# Substitutions in a minibinder against a Marinobacter MaoC/PaaZ protein

The starting design is a 90-residue minibinder that lays a helix and a strand against its target, a MaoC/PaaZ C-terminal domain-containing protein from Marinobacter. Every complex described here is modelled, and every outcome is a prediction drawn from those models rather than a measurement.

Target sequence: MSTKRLFWEDFAVGSGWTHGSYLITQEEIIQFARKYDPLELHTSPERARHTPLGVFCASGVHTFGIAQRLLCEAVLLQTNVVAGGGVDDFRMRLPVVPGDHLHLKATVSTAWPHRTRLGDGWVEFHVELSRANEEIVLDYQLTVLLQRTKSKSM

Starting binder sequence: MKKLHVILRVLNGDEDVQYDVVKGLKRAIRRIAKVLVQGDEETDLITFHVETASVDELLEVVKDFVRNLDKSIRVAIRVEDEDGNVLLRL

Here is the predicted structure of the unmutated complex.
């Protein structure tokens, strides 16, 4: 466990983190989908085989939430997040099914100071979520606003 | 592969303008090249570290990006090779 708080200046472009695993279960897939994405392929193992995709799987919104949890555990909980900026190039590539072990890889692709909030800076992560055999199930670009060190705001 | 620096300064506008310009230029370059983007800690300069198979194609991407910007947005852009030679100035 890191004992050091991280600031915008600590996010060198090209640096990265890996973290995992997260075991996804049938019960959590159904509970999430009933609340937030109640399509049959996400709520009913028996009916999913009769949908066009033909497989019971997690909602894409759910898998994004898992990736965010893993990113928080890997690095963001060590930072002072000011705000979210955006999500770009979001691609669902493969279905996520009960029993999958999910792993995160995140790399800093962009970093720049906020134009008017002189104590803050933007960091963009290229995020990949994978399952067995390093198959990428989801990838996207996540931009967040982080505090800079107070000694560098002069 | 050739390594280049695309050096951007957004001369006017608010944070939304700068955010959109930085992200837009990165997206344009990323279609044809590897790119990592680093803003300077102390100045408003933002450097795109680019690895491209085609310098000419990269220069056209940058020119097209500026041509298609909203006319109210003013930017300064130069493209340099690893030795600091200026290949394009807009």
């Amino acid at each position: 466990m890191s004992t050091k708080r991280l600031f915008w200046e600590d996010f060198a472009v090209g640096s990265g983190w890996t973290h995992g695993s997260y075991l996804i279960t049938q019960e959590e897939i159904i509970q999430f989908a009933r609340k937030y994405d109640p399509l049959e392929l996400h709520t009913s193992p028996e009916r999913a085989r009769h949908t066009p995709l033909g497989v019971f799987c997690a909602s894409g919104v759910h898998t994004f939430g898992i990736a965010q949890r893993l990113l928080c555990e890997a690095v963001l909980l060590q930072t002072n997040v000011v705000a979210g900026g955006g999500v770009d190039d979001f691609r669902m590539r493969l279905p996520v099914v009960p029993g999958d072990h999910l792993h995160l890889k995140a790399t800093v692709s962009t970093a720049w100071p906020h134009r008017t909030r002189l104590g803050d800076g933007w960091v963009e992560f290229h995020v990949e979520l994978s399952r067995a055999n390093e198959e990428i199930v989801l990838d996207y670009q996540l931009t967040v606003l982080l505090q800079r060190t107070k000694s560098k705001s002069m | 592969m050739k390594k280049l620096h695309v050096i951007l300064r957004v001369l006017n506008g608010d944070e939304d303008v700068q955010y959109d310009v930085v992200k837009g230029l990165k997206r344009a370059i990323r279609r044809i090249a590897k790119v990592l983007v680093q803003g300077d800690e102390e100045t408003d300069l933002i450097t795109f570290h680019v690895e491209t198979a085609s310098v000419d194609e990269l220069l056209e991407v940058v020119k097209d990006f500026v041509r298609n910007l909203d006319k109210s947005i003013r930017v300064a852009i130069r493209v340099e090779d690893e030795d600091g030679n200026v290949l394009l100035r807009l």

The binder's first helix surrounds target Trp112 with Tyr19, Val22 and Lys23. At one end, its Glu15 and Gln18 meet the target loop carrying Arg115. Farther along, its Lys23, Lys26, Arg27 and Arg30 face an acidic target patch of Asp88, Asp89 and Glu124. The binder's second strand pairs with target Ser109 and Ala111 through the backbones of Val37 and Gly39.

Each candidate is made from, and compared with, the best design so far, called the current lead.

## Val22Ile

Val22Ile makes the design more likely to bind, by the model. Both side chains rest on target Trp112, and binder Val10 now also lies against target Arg115. Isoleucine's extra carbon probably fills the space beside the indole ring more fully. This candidate becomes the current lead.

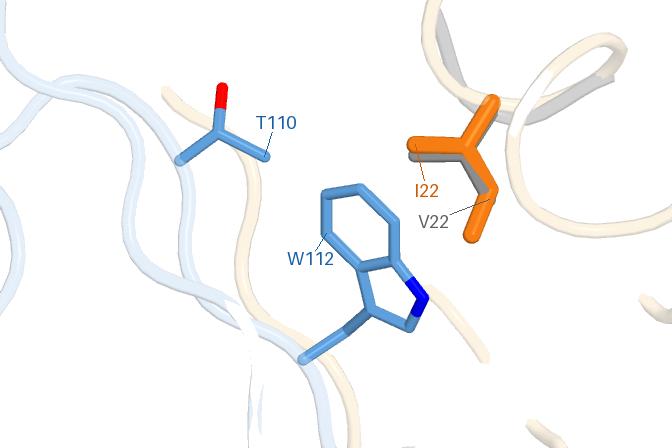
Val22Ile beside target Thr110 and Trp112, with the old side chain in gray, the new one in orange and target residues in blue. Only one of the repeated predictions is pictured each time, with dashes for its possible hydrogen bonds; the text goes by what most predictions agree on, which may be fewer bonds.

## Asn12Glu + Leu36Ala + Ile46Tyr

With Asn12Glu + Leu36Ala + Ile46Tyr, binding is predicted to be far less likely. In the lead, these binder positions meet target Arg115, Ser109 and Trp112, respectively. The candidate cannot be placed reliably on the target, so contacts cannot show which substitution does the harm. None is kept.

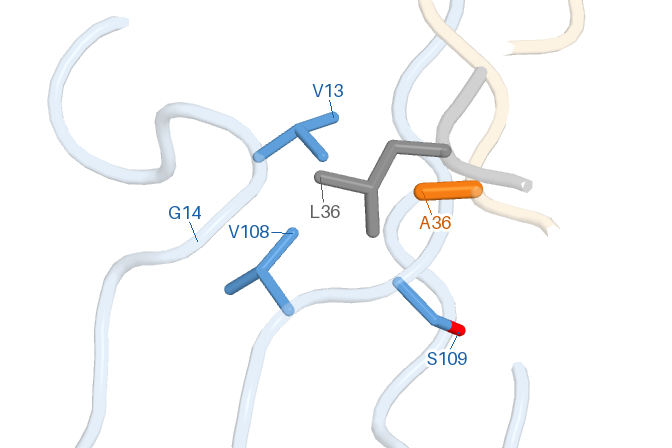
Leu36Ala near target Val13, Val108 and Ser109.

## Lys23Arg

The Lys23Arg candidate is less likely to bind, according to the model, and is dropped. Like lysine, arginine forms salt bridges with target Asp88 and Glu124, lies on Trp112 and hydrogen-bonds to Thr143. Binder Tyr19 even gains a hydrogen bond to the backbone of target Gly86. The contacts do not explain the decline.

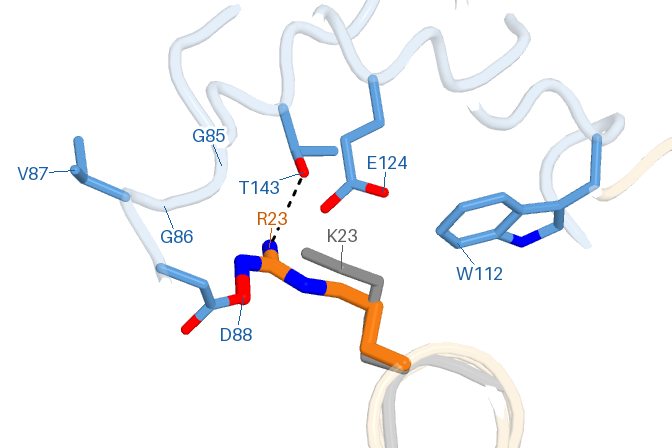
Lys23Arg among target Asp88, Trp112, Glu124 and Thr143.

## Glu15Ile

The model rates Glu15Ile much less likely to bind. Glutamate hydrogen-bonds to target Trp112, Trp122 and the backbone of Arg115, whereas isoleucine only leans against the target loop from His114 to Thr116. A branched hydrocarbon seems a poor match for a site lined with hydrogen-bond donors. The lead keeps glutamate.

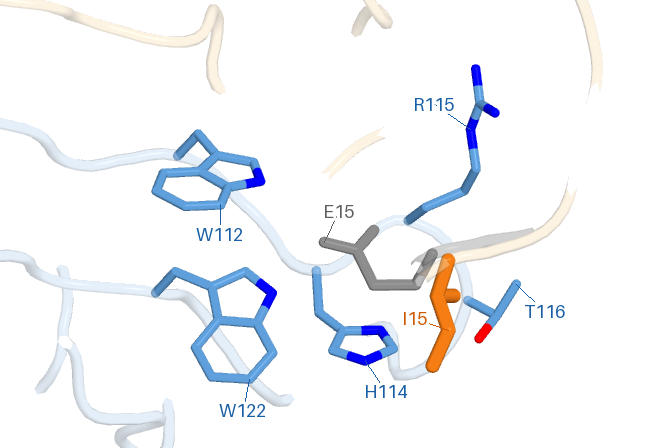
Glu15Ile with target Trp112, His114, Arg115 and Trp122.

## Lys23Leu

Lys23Leu leaves the predicted likelihood of binding about the same. Leucine gives up the salt bridges to target Asp88 and Glu124 and the hydrogen bond to Thr143, but stays on Trp112 and reaches Thr110. Nonpolar contact may compensate for the lost polar interactions. The lead is unchanged.

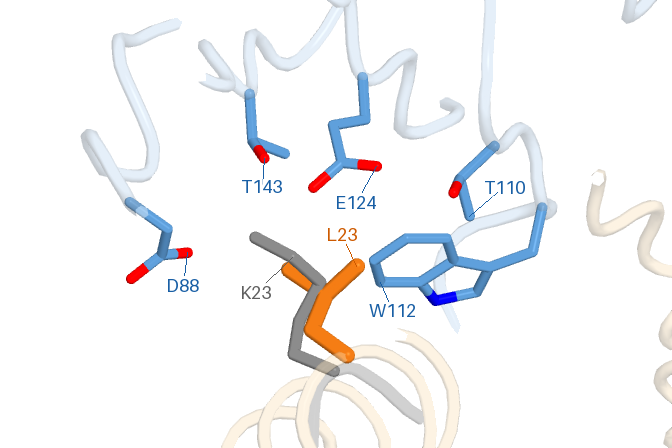
Lys23Leu among target Asp88, Thr110, Trp112 and Glu124.

## Asp40Trp

Asp40Trp makes binding less likely in the model and is set aside. This binder loop position only grazes target Pro113 with either side chain, so the large ring finds no new surface to cover. Elsewhere, binder Glu41 gains a salt bridge to target Arg148, while binder Val10 loses its packing against target Arg115. These shifts offer no clear cause.

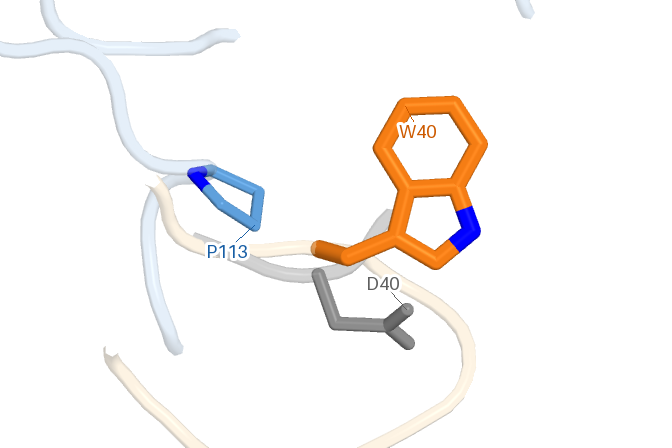
Asp40Trp next to target Pro113.

## Arg27His

By the model, Arg27His is about as likely to bind as the current lead, which stays in place. Arginine forms salt bridges with target Asp88 and Asp89, while the shorter, mostly neutral histidine scarcely reaches Asp89. Those bridges apparently add little, as is common where water competes for charged groups.

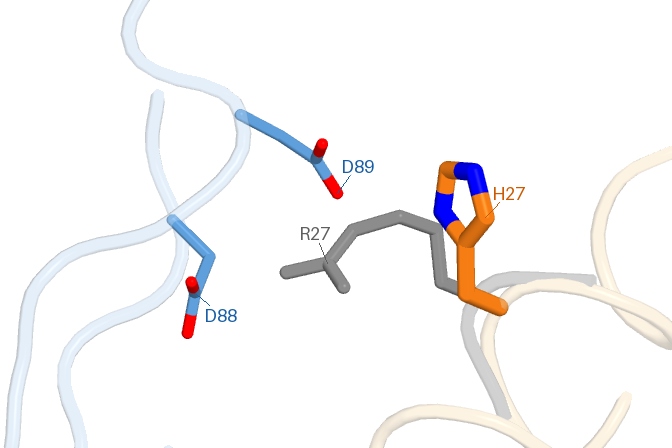
Arg27His opposite target Asp88 and Asp89.

## Asp14Ser

Asp14Ser has little effect on the computed chance of binding and is not adopted. Either residue sits in a binder loop at the fringe of target Arg115. The aspartate's charge is probably too loosely engaged for its removal to matter.

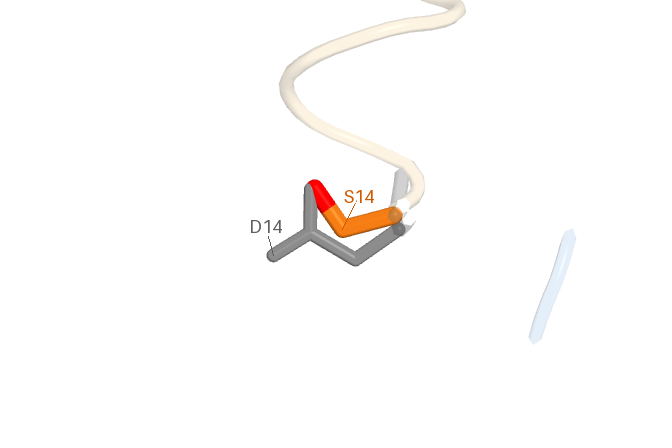
Asp14Ser, with no target residue near enough to be drawn.

## Gln18Leu + Lys23Leu + Glu41Asp

Together, Gln18Leu + Lys23Leu + Glu41Asp make the design more likely to bind, by the model. Binder Leu18 keeps glutamine's contact with target Arg115 and adds Trp112. Binder Leu23 again trades polar interactions for packing against target Thr110 and Trp112, and binder position 41 switches its salt bridge from target Lys150 to Arg148.

A more hydrophobic helix face around target Trp112 is a plausible explanation, although binder Ile46 loses contact with that ring. Lys23Leu was neutral alone, so the gain presumably involves the other substitutions or the combination. All three enter the current lead.

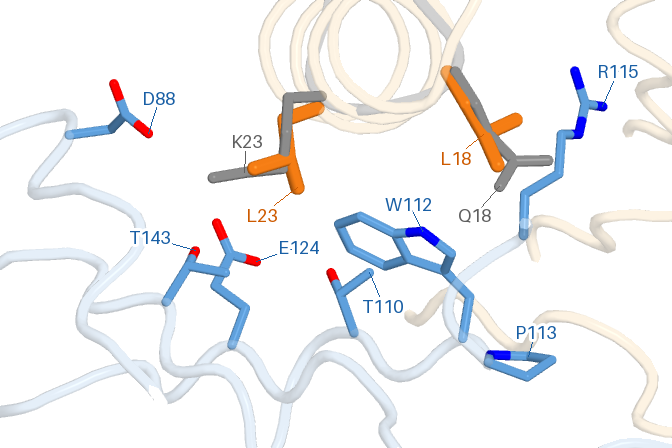
Lys23Leu and Gln18Leu with target Thr110, Trp112, Arg115 and Glu124.

## Gly39Arg

The Gly39Arg candidate is far less likely to bind in the model. Binder Gly39 makes a backbone hydrogen bond with target Ala111, and with arginine there, no dependable complex emerges. The close approach of the paired strands may leave no room for a long side chain. Glycine stays.

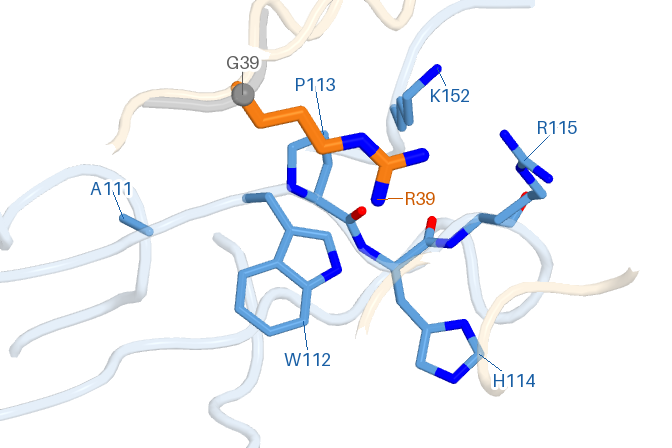
Gly39Arg, laid onto the earlier design's pose, near target Ala111, Trp112 and Pro113.

## Gly13Trp + Arg27His + Glu42Leu

Gly13Trp + Arg27His + Glu42Leu lowers the predicted likelihood of binding, and the lead stands. Binder Trp13 gains packing against target Arg115 and Thr116. Binder His27 exchanges a salt bridge with target Asp88 for a hydrogen bond to Glu124, and binder position 42 loses its faint contact with target Ser153. Arg27His was neutral in an earlier lead, which casts suspicion on the loop substitutions without singling out either.

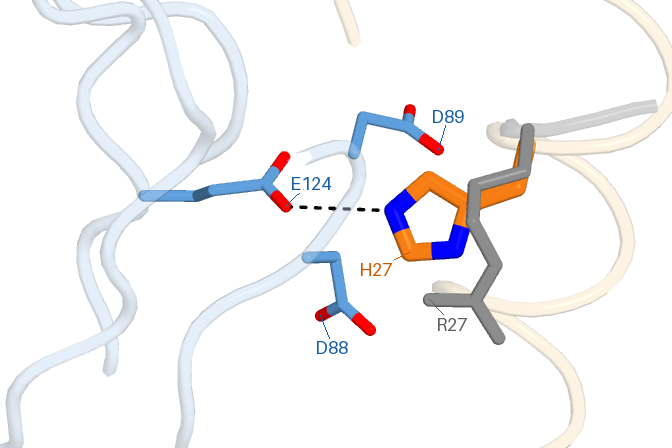
Arg27His with target Asp88, Asp89 and Glu124.

## Leu18His + Ile22Val + Arg30Lys

The model finds Leu18His + Ile22Val + Arg30Lys much less likely to bind, so the set is discarded. Binder His18 touches target Arg115 but no longer Trp112, and Val22 reverses the binder's earlier gain. Binder Lys30 keeps the salt bridge to target Asp89 and adds a hydrogen bond to Gln141. Thinner hydrophobic cover on target Trp112 is a reasonable inference, though the effects are not separated.

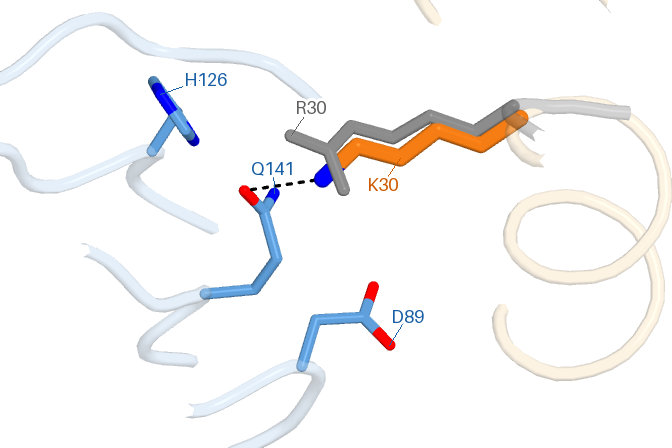
Arg30Lys near target Asp89, His126 and Gln141.

## Glu15His

With Glu15His, the modelled chance of binding is roughly unchanged, and the lead keeps glutamate. Histidine lies against target His114 without glutamate's hydrogen bonds to Trp112, Trp122 and Arg115. Those particular bonds therefore seem dispensable. Histidine may be tolerated where isoleucine was not because its ring is still polar.

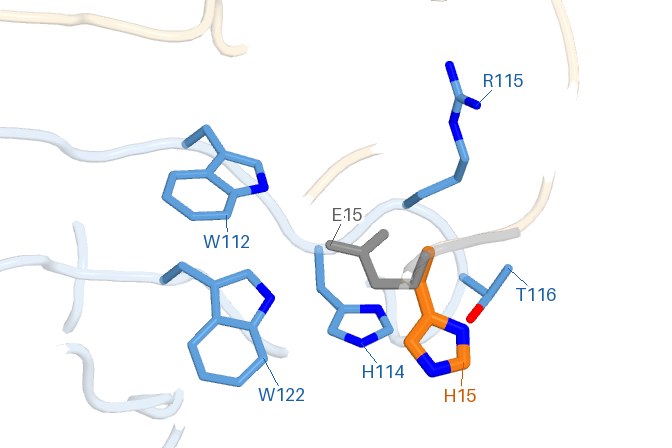
Glu15His beside target Trp112, His114, Arg115 and Trp122.

## Leu36Val

Leu36Val is predicted to be about as likely to bind as the lead and is not carried forward. Both side chains contact target Val13 and Ser109. Valine suits a strand and appears large enough to cover this patch.

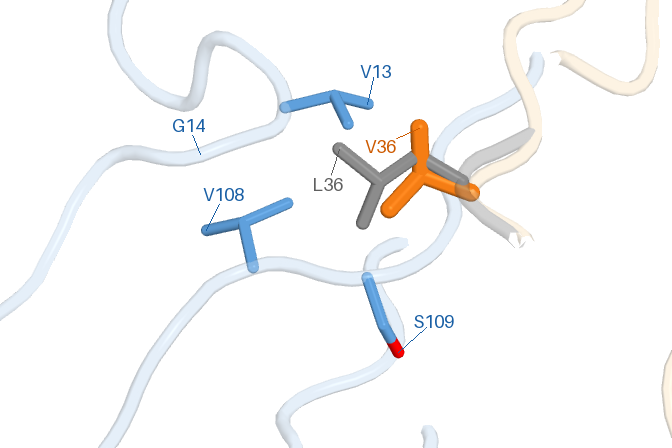
Leu36Val near target Val13, Val108 and Ser109.

## Val37Trp

Val37Trp makes binding far less likely, by the model. Valine rests on target Thr110 while its backbone pairs with Ser109 and Ala111. Tryptophan packs against target Trp112 instead and loses the backbone bond to Ser109. Its bulk probably distorts the strand pairing, a cost that the new aromatic contact does not repay. Valine is retained.

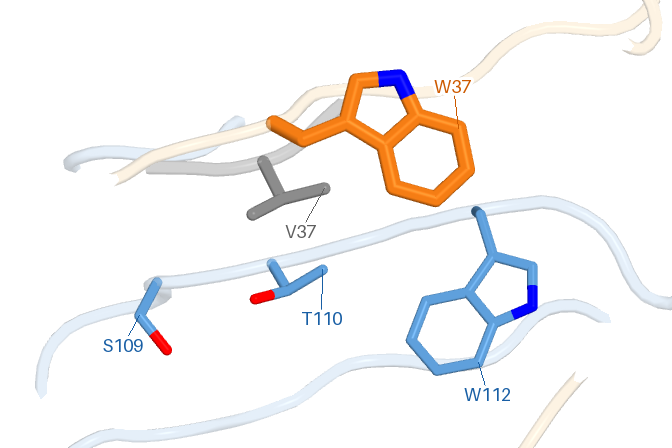
Val37Trp alongside target Ser109, Thr110 and Trp112.

## Glu15Asp + Arg30Phe + Asp40Pro

For Glu15Asp + Arg30Phe + Asp40Pro, the computed likelihood of binding falls sharply, and the lead is unchanged. The candidate's placement is too uncertain for contacts to be read. Phenylalanine cannot keep binder Arg30's salt bridge to target Asp89, proline constrains the binder loop near target Pro113, and aspartate shortens the reach toward target Trp122. This candidate alone cannot distinguish among these possible causes.

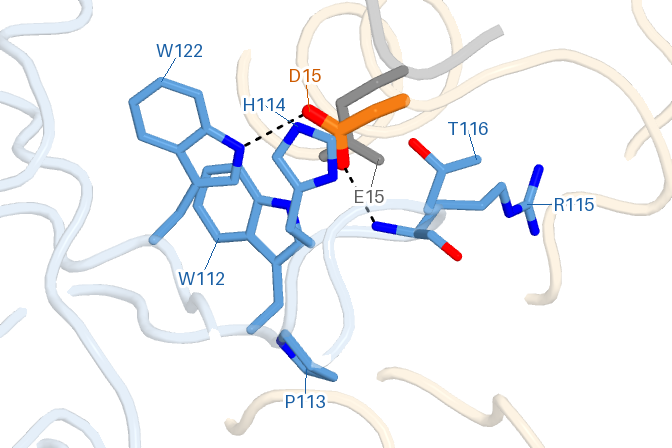
Glu15Asp with target Trp112, Pro113, His114, Arg115 and Trp122.

## Glu15Asp

On its own, Glu15Asp is more likely to bind, by the model, and becomes the current lead. Aspartate keeps the hydrogen bonds to target Trp122 and the Arg115 backbone, and bonds to His114 in place of Trp112. The shorter, less flexible side chain may seat its carboxylate better against this loop. The preceding loss therefore probably arose from Arg30Phe, Asp40Pro or the combination.

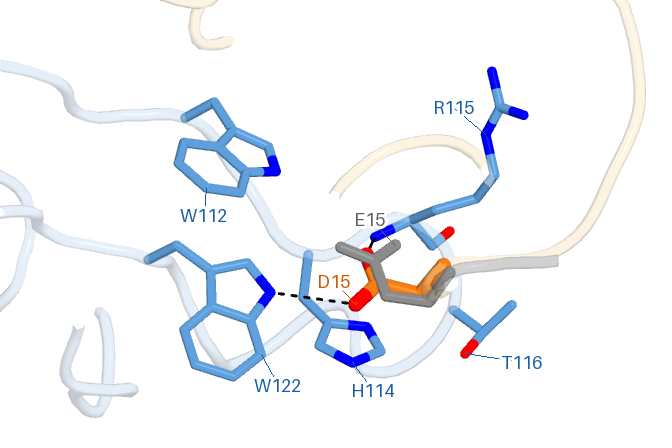
Glu15Asp beside target Trp112, His114, Arg115 and Trp122.

## Asp15Glu + Tyr19Phe + Leu23Lys

Asp15Glu + Tyr19Phe + Leu23Lys yields a candidate predicted to be much less likely to bind, and it is not kept. Binder Glu15 bonds to target Trp112 again instead of His114, undoing the previous gain. Binder Lys23 recovers its salt bridges to target Asp88 and Glu124. Binder Phe19 keeps tyrosine's packing against target Trp112, Trp122 and Thr143 and adds Gly85. It lacks the hydroxyl that could reach the target backbone in earlier designs, which may contribute, but Tyr19Phe is never tested alone.

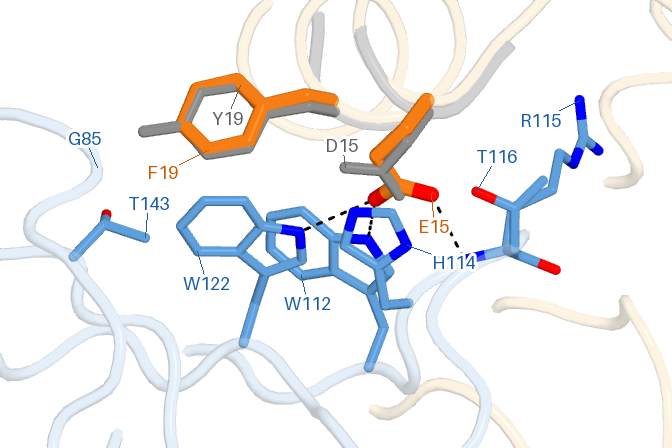
Asp15Glu and Tyr19Phe with target Gly85, Trp112, His114, Trp122 and Thr143.

## The final design

The best design carries Glu15Asp + Gln18Leu + Val22Ile + Lys23Leu + Glu41Asp. By the model, it is far more likely to bind than the starting design, and its interface is predicted with confidence.

Final binder sequence: MKKLHVILRVLNGDDDVLYDVILGLKRAIRRIAKVLVQGDDETDLITFHVETASVDELLEVVKDFVRNLDKSIRVAIRVEDEDGNVLLRL

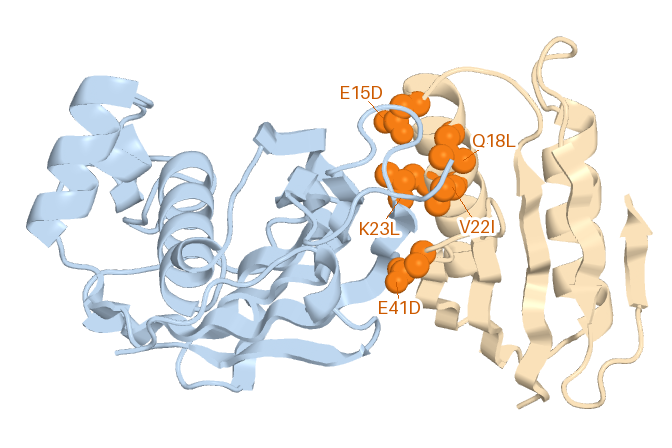
The whole final complex, with the target in pale blue, the binder in pale orange and side chains that differ from the start as orange spheres.

## What this target wants from a binder

The predictions favor a hydrophobic helix face around target Trp112, supplied by binder Leu18, Tyr19, Ile22 and Leu23. Isoleucine outperforms valine at position 22, while position 23 accepts leucine or lysine more readily than arginine. Beside target His114, Arg115 and Trp122, they favor a polar residue at binder position 15: aspartate does best, glutamate and histidine are comparable, and isoleucine is one to avoid.

They also favor undisturbed strand pairing with target Ser109 and Ala111, using a compact valine at binder position 37, glycine at 39, and leucine or valine at 36. Bulky replacements at 37 and 39 carry large predicted penalties, and tryptophan at loop position 40 is also unfavorable.

At the target's acidic patch, the best design retains binder Lys26 against target Glu124 and binder Arg30 against target Asp89, though neither is tested in isolation. The salt bridges from binder position 23 or 27 can be given up at little predicted cost, so adding charge pairs appears less useful than covering target Trp112, fitting its neighboring polar loop and preserving the paired strands.